The starting design was a 73-residue minibinder of three helices, set against a largely helical face of a bacterial carrier domain-containing protein.

Target sequence: MNQLAETYNILKKSLKEIENILAQEIATILSVDPSTVIKDVPLHEMGVDSLSFVELLVFIEKTFNIKLMESGLTREDFRTIHSLASSISYTGYRL

Starting design: SDDDKREEEIEAFSRVLEKLDEVIKEGRKQKKDPGDIKRVLKEVLLDAADDLGDDSGEPIKQLLDIILDFLDD

Predicted starting complex, target first:
């Protein structure tokens, strides 16, 4: 197995795992069933507000060992769970 | 020295996030109105931006803009 193929497989698992981790935490913050969390819907449409968004940011820094100030994450990355998970996945492998 | 400054700015922002989280948790524990909690968050963010503006600059402002967009909704 070459190094490029192995790296690609790690990215695929990381993305799906990150999506599930984010969805679970958002469900916890909002006190809803995790099965109701839709990964391709804008966060504000799921009920994420300013308070829960801050809680999500703290969770991201602690859980993924990312410092948001140096992450390169942008407003578009925070649109949906999927876009956020994709950006977190790239941050983890670009370092 | 540039790496040291950047590291301090990164850690300072993380401390701001932790302070915001503490404000939220304490406000909910005291059953404060969400609008009052948001008002305190804005004060903390603006104070942090002023304090860190000389040391950190644009990255903290970008994150502030994201948080403020959520506050406007």
């Amino acid at each position: 197995m070459n190094q490029l193929a192995e790296t690609y497989n790690i990215l695929k698992k990381s993305l799906k795992e990150i999506e599930n981790i984010l969805a679970q935490e958002i469900a916890t913050i909002l006190s809803v069933d995790p099965s109701t969390v839709i990964k391709d819907v804008p966060l504000h449409e799921m009920g994420v507000d300013s308070l829960s968004f801050v809680e999500l940011l703290v969770f991201i820094e602690k859980t993924f060992n990312i410092k948001l100030m140096e992450s390169g994450l942008t407003r578009e990355d925070f649109r949906t769970i999927h876009s956020l998970a994709s950006s977190i996945s790239y941050t983890g492998y670009r370092l | 020295s540039d790496d040291d400054k950047r590291e301090e700015e990164i850690e300072a922002f993380s401390r701001v996030l932790e302070k915001l989280d503490e404000v939220i948790k304490e406000g909910r524990k005291q059953k404060k109105d969400p609008g009052d909690i948001k008002r305190v968050l804005k004060e903390v963010l603006l104070d942090a931006a002023d304090d860190l503006g000389d040391d950190s600059g644009e990255p903290i402002k970008q994150l502030l803009d994201i948080i403020l967009d959520f506050l406007d909704d």

All structures and binding changes described here were computed, not measured in the laboratory.

The binder's first helix ran from target M69, touched by I10 and F13, to target L51 and V54, touched by I24. Its second helix met target L51 through I37, K38 and L41. Its third gathered I66, I67 and F70 around target F53. Salt bridges joined binder E18, R28 and D69 to target K62, E55 and R75, respectively. Each trial altered the incumbent, the best design so far, and changes were carried forward only when they produced a new incumbent.

## Trial 1: E9

E9->A left the modelled interaction about the same. In the first helix, both glutamate and alanine only grazed target M69, so there was apparently little to lose.

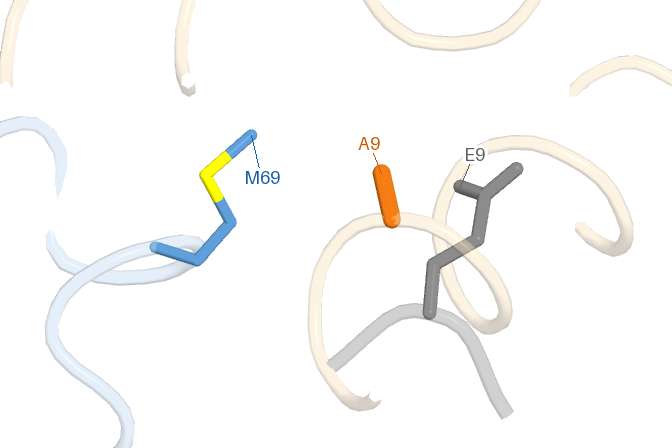
E9->A beside target M69, with the old side chain in gray, the new one in orange and the target in blue. Here and below, any dashes link polar atoms that lie close in one sampled model; the text follows the consensus of the predictions, so the two can differ.

## Trial 2: L20, P34 and D73

With L20->V, P34->M and D73->Q, the modelled interaction became weaker. Valine still met target V54, while methionine and glutamine drew closer to target L51 and H44, respectively. Binder F70 lost its contact with target D49. The shorter valine may have filled its space less well, but no change was tested alone.

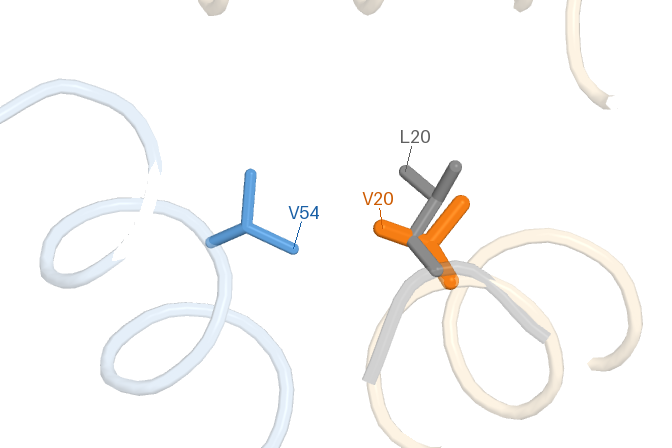
L20->V beside target V54.

## Trial 3: E9, L41 and L63

Combining E9->K, L41->I and L63->I made no appreciable difference to the modelled interaction. Lysine settled against target M69, binder I41 kept target L51, and binder I63 reached target F78 as well as L68. Binder Q62 gained a hydrogen bond to the backbone of target R75, while binder P59 left target M69. The isoleucines probably served as similar hydrophobic replacements.

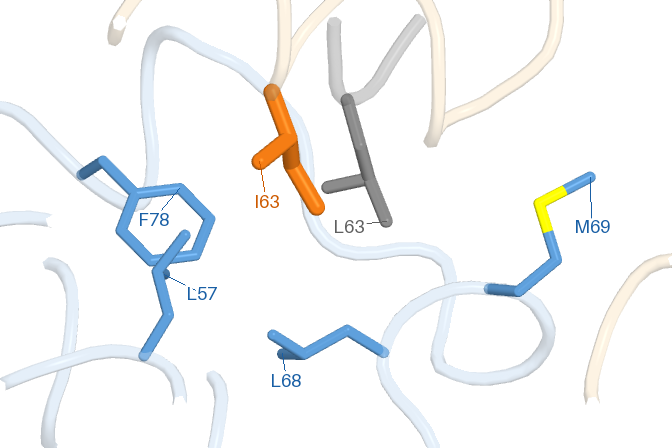
L63->I among target L57, L68, M69 and F78.

## Trial 4: D73

After D73->Y, the modelled interaction was essentially unchanged. The terminal tyrosine rested on target H44, which aspartate had only brushed, and binder F70 gained target L43. Extra contact around the chain end brought no evident benefit.

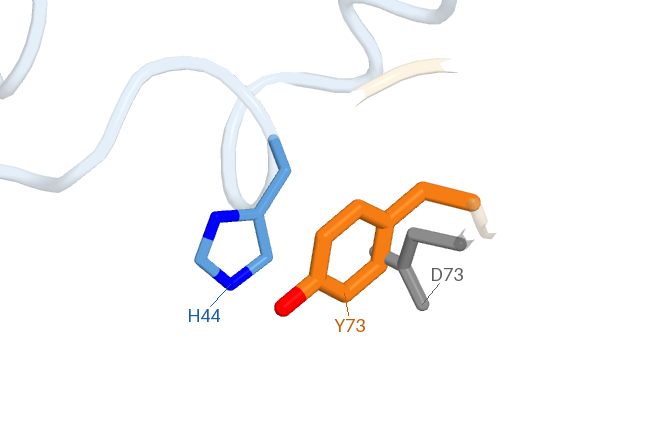
D73->Y beside target H44.

## Trial 5: S14, L17 and L20

S14->A, L17->P and L20->V together made the modelled interaction far weaker. In the incumbent's first helix, S14 had hydrogen-bonded to target E61, L17 had lain against target L57 and E61, and L20 against target V54. The variant could not be placed reliably, so its contacts were unknown. Proline, which interrupts helical hydrogen bonding, was the likeliest cause, though it was not isolated.

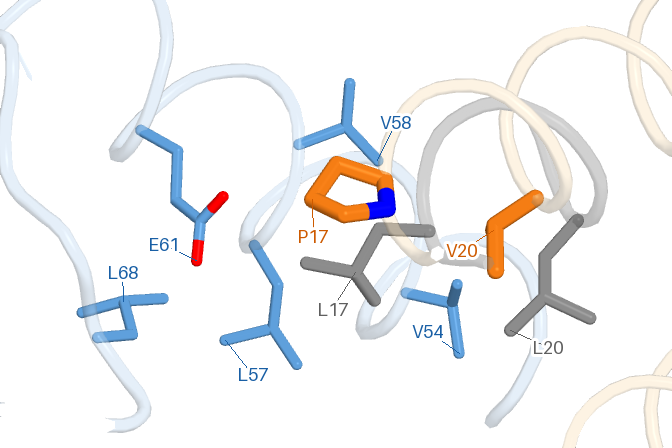
L17->P and L20->V with target V54, L57, V58, E61 and L68.

## Trial 6: L20

The single change L20->Y weakened the modelled interaction greatly. Leucine had sat against target V54, whereas tyrosine gave no dependable arrangement of the complex. Its large ring and polar hydroxyl probably did not fit this hydrophobic site.

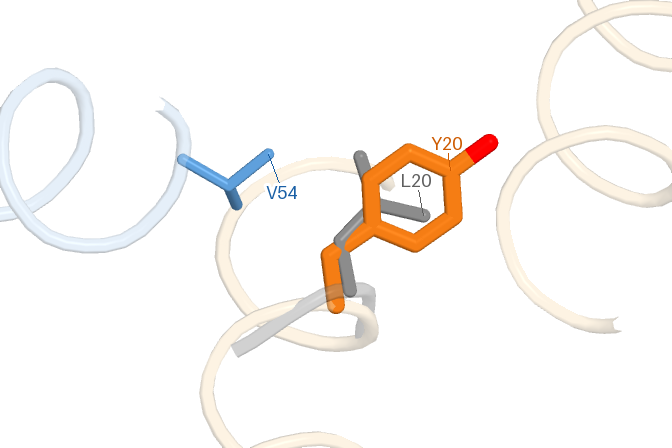
L20->Y with target V54.

## Trial 7: D21, L41 and S56

D21->E, L41->P and S56->N gave a weaker modelled interaction. Glutamate preserved both the contact with target V58 and the like charge near target E55. Proline lost target L51, and binder loop position 56 had no stable contact before or after. Binder L20 also parted from target V54, and new salt bridges elsewhere did not compensate. Proline may have distorted the second helix.

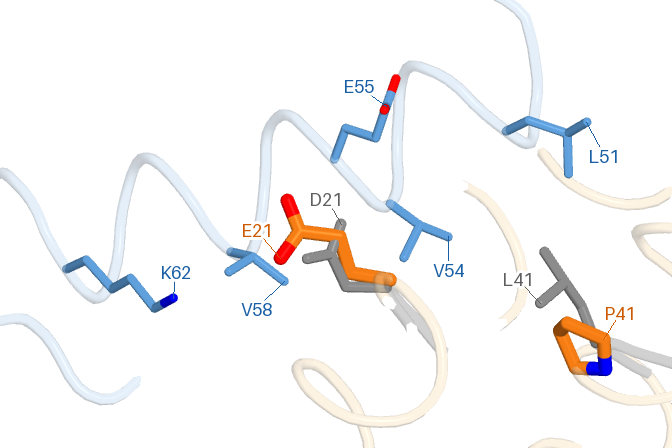
D21->E and L41->P with target L51, V54, E55, V58 and K62.

## Trial 8: E9, F13 and L71

Under E9->Y, F13->Y and L71->M, the modelled interaction held level. Binder Y13 kept target M69 and hydrogen-bonded to target E61 as binder S14 lost that bond, so one donor may simply have replaced another. Binder Y9 found no lasting partner, and methionine took over leucine's contact with target S50.

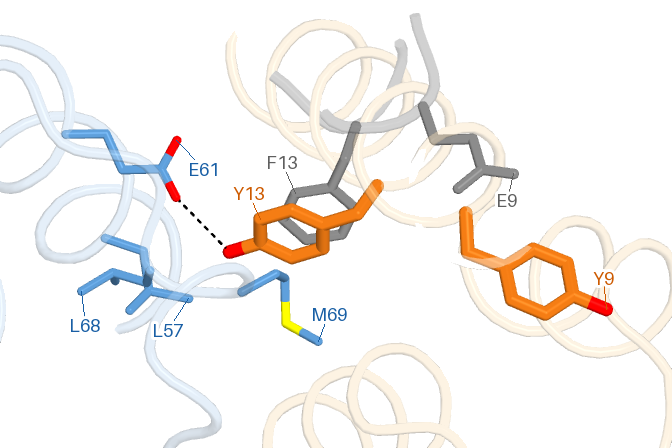
F13->Y and E9->Y with target L57, E61, L68 and M69.

## Trial 9: E18

E18->S had little effect on the modelled interaction. Serine gave up the salt bridge to target K62 and formed nothing stable in its place. The pair seemed dispensable, as salt bridges often are where water competes for the charges.

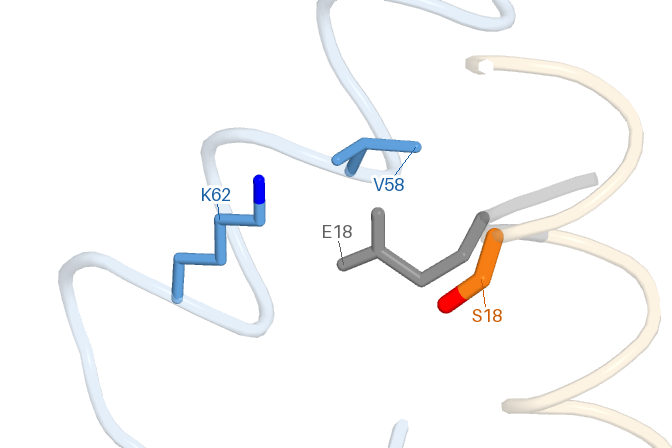
E18->S with target V58 and K62.

## Trial 10: I66

With I66->L, the modelled interaction stayed much as it was. Leucine touched the same target residues from the third helix, F53, R75 and F78, suggesting that the branching of this side chain mattered little.

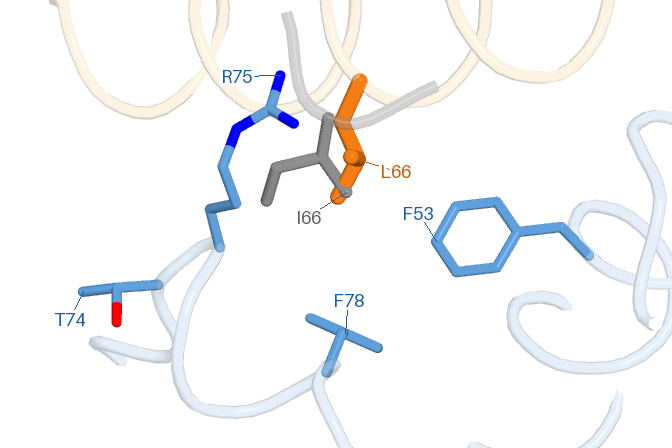
I66->L among target F53, T74, R75 and F78.

## Trial 11: E11

E11->Q neither strengthened nor weakened the modelled interaction noticeably. Both side chains merely skimmed target K67, so the charge at this first-helix position probably contributed little.

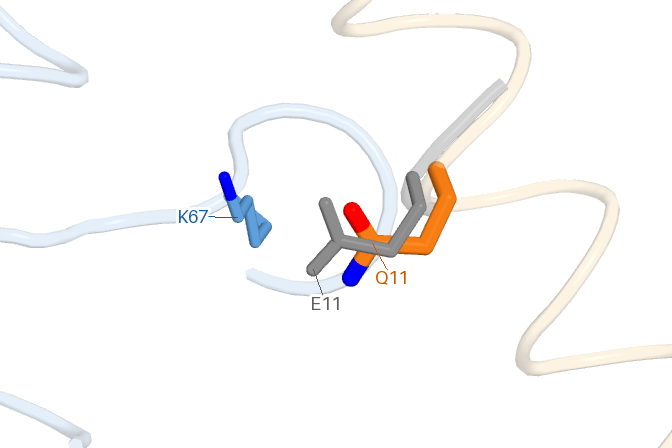
E11->Q beside target K67.

## Trial 12: E11, P34 and I66

E11->Y, P34->N and I66->Y produced a modelled interaction comparable to the incumbent's. Binder Y11 and N34 made fuller contact with target K67 and L51, respectively. Binder Y66 retained target F53 and R75 but lost F78, and the salt bridge from binder D69 to target R75 disappeared. These shifts may have been minor or may have cancelled.

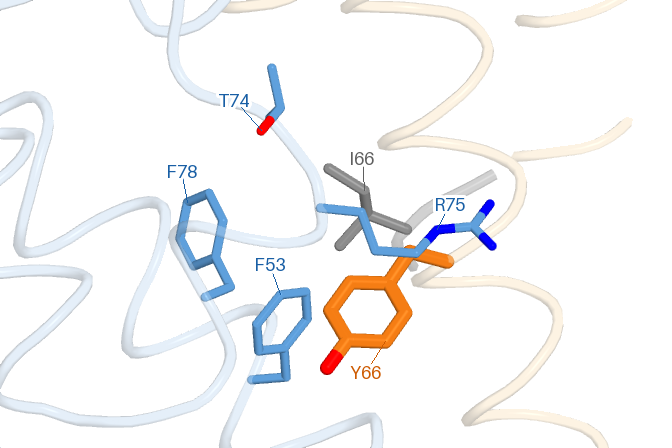
I66->Y among target F53, T74, R75 and F78.

## Trial 13: I24

I24->N made the modelled interaction weaker. Isoleucine had spanned target L51, V54 and E55. Asparagine kept only target L51, hydrogen-bonding to its backbone, while binder L41 lost touch with that residue. The new bond apparently could not repay the lost hydrophobic packing.

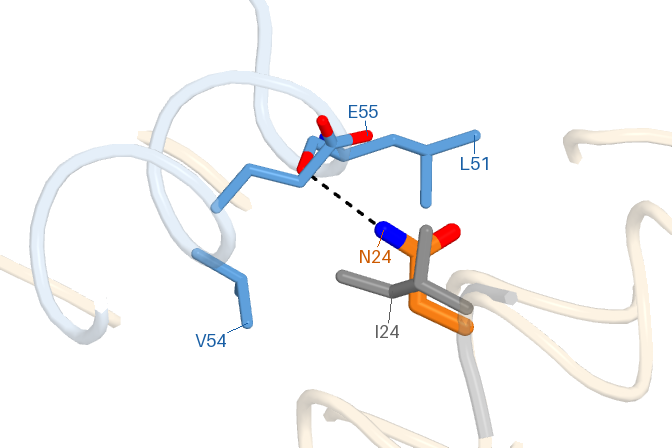
I24->N with target L51, V54 and E55.

## Trial 14: S14, L63 and L71

S14->H, L63->W and L71->H made the modelled interaction stronger, and all three entered the incumbent. Where binder L63 had touched only target L68, tryptophan reached L57, L68, M69, L73 and F78. Binder H14 kept the hydrogen bond to target E61, and position 71 shifted from target S50 to D49. Fuller coverage of the hydrophobic patch plausibly outweighed losses that included binder D69's salt bridge, although tryptophan's share was not isolated.

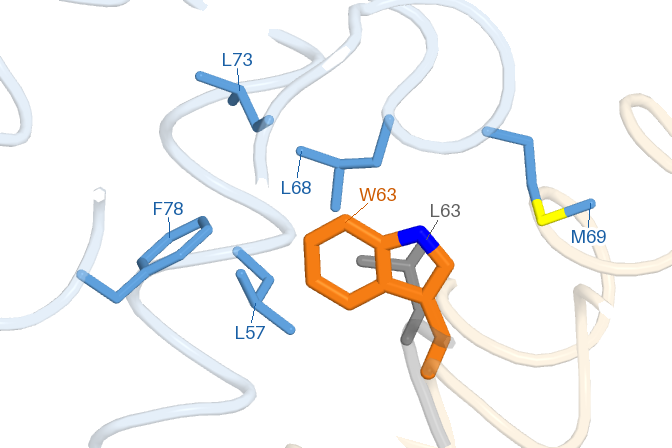
L63->W among target L57, L68, M69, L73 and F78.

## Trial 15: A49

A49->K strengthened the modelled interaction further and was carried forward. Neither residue at this second-helix position made stable contact with the target, but binder D69 regained its salt bridge to target R75. The effect was presumably indirect, and the contacts did not show how it arose.

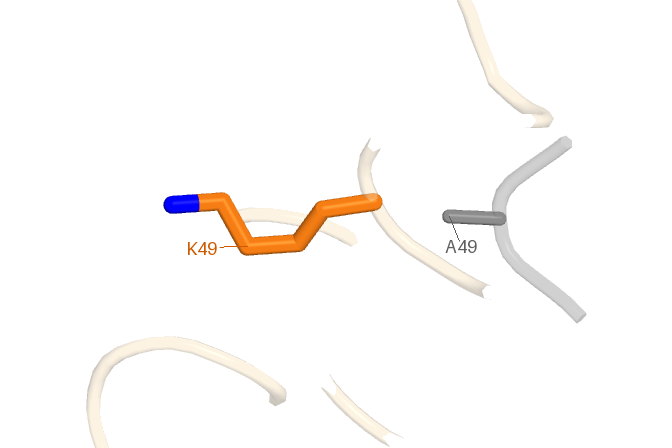
A49->K, with no target residue near enough to be drawn.

## Trial 16: E9, I60 and F70

Following E9->A, I60->T and F70->M, the modelled interaction weakened. Threonine nearly lost target M69, against which isoleucine had rested. Methionine gave up phenylalanine's contacts with target L43 and H44, along with a backbone hydrogen bond to target S50. Since E9->A had been neutral in the starting design, one or both third-helix changes were probably responsible.

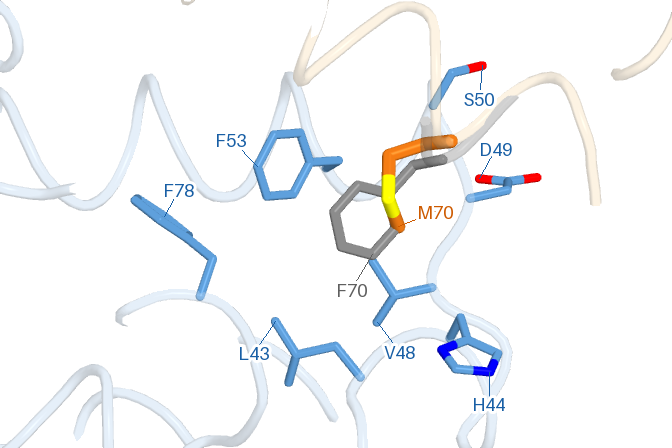
F70->M with target L43, H44, V48, D49, S50, F53 and F78.

## Trial 17: I10, I66 and D69

I10->F, I66->K and D69->W left the modelled interaction much weaker. Binder I10 had contacted target K67, M69 and E70, whereas phenylalanine only brushed M69. Lysine still met target F53 and R75, but tryptophan lost the salt bridge to R75 and found no partner. Adding a positive charge beside that arginine while removing a negative one was probably unfavorable, though the individual costs could not be separated.

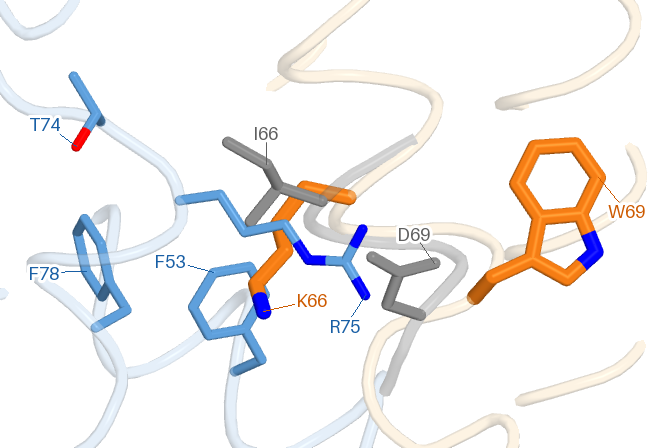
I66->K and D69->W with target F53, T74, R75 and F78.

## Trial 18: L20

With L20->F alone, the modelled interaction became far weaker. Phenylalanine still touched target V54, so lost contact did not explain the result. Taken with the tyrosine variant, it suggested that aromatic bulk fitted poorly here even without a hydroxyl.

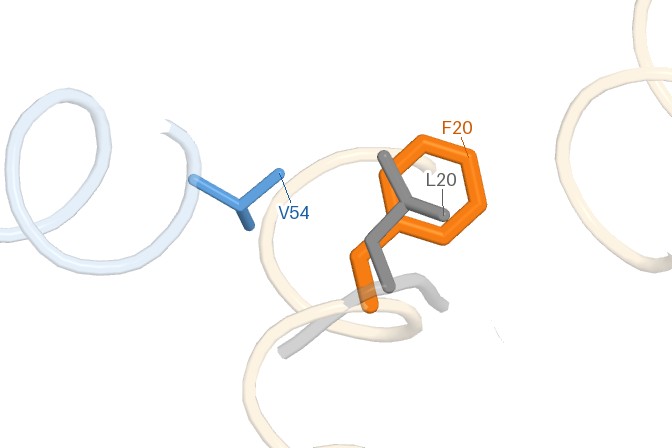
L20->F beside target V54.

## Trial 19: D21, P34 and Q62

D21->L, P34->K and Q62->E yielded a stronger modelled interaction and a new incumbent. Leucine offered target V58 a hydrophobic partner in place of a carboxylate. Lysine leaned on target L51, which proline had only grazed, and formed a salt bridge with target D49. Binder position 62 remained at the fringe of target R75. Either of the first two changes could explain the gain.

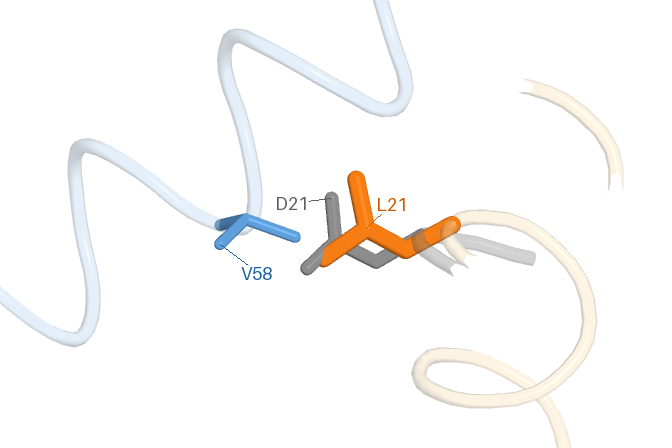
D21->L beside target V58.

## The final design

The best design came from trial 19 and carried S14->H, D21->L, P34->K, A49->K, Q62->E, L63->W and L71->H. Its interface was confidently predicted, and its modelled interaction was far stronger than that of the starting design.

Final design: SDDDKREEEIEAFHRVLEKLLEVIKEGRKQKKDKGDIKRVLKEVLLDAKDDLGDDSGEPIKEWLDIILDFHDD

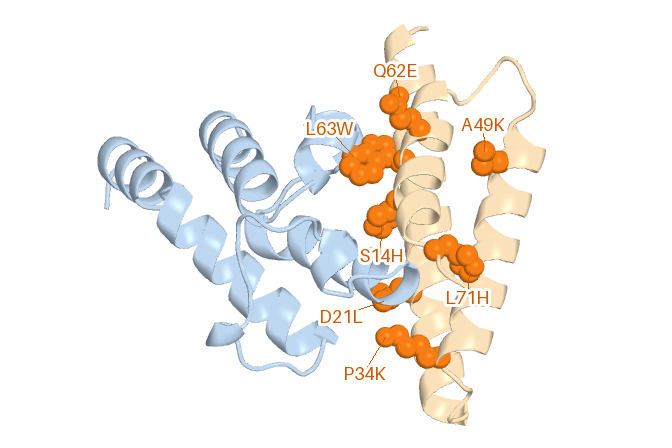
The final complex, with the target in pale blue, the binder in pale orange and side chains that differ from the start as orange spheres.

## What the target favored

The predictions favored aliphatic side chains along the binder's first helix, with L17, L20, L21 and I24 covering target L51, V54, L57 and V58. Single changes supported leucine at 20 and isoleucine at 24 most directly. Binder I37 and L41 added hydrophobic cover for target L51, as I10, F13 and I60 did for target M69. On the third helix, the favored design placed large aromatics: W63 against target L68, L73 and F78, and F70 against target L43, H44, V48 and F53. The evidence for both came from combined changes. Between them, binder position 66 accepted isoleucine, leucine or tyrosine.

Complementary charges bordered this core, with binder K34 and K38 at target D49, binder R28 at target E55, and binder D69 at target R75. Binder positions 9, 11, 18 and 73 tolerated the single changes tried. The predictions disfavored aromatics at binder position 20 and asparagine at 24. Less certainly, they also argued against proline at 17 or 41, a small polar residue at 60, loss of the ring at 70, and a positive charge facing target R75.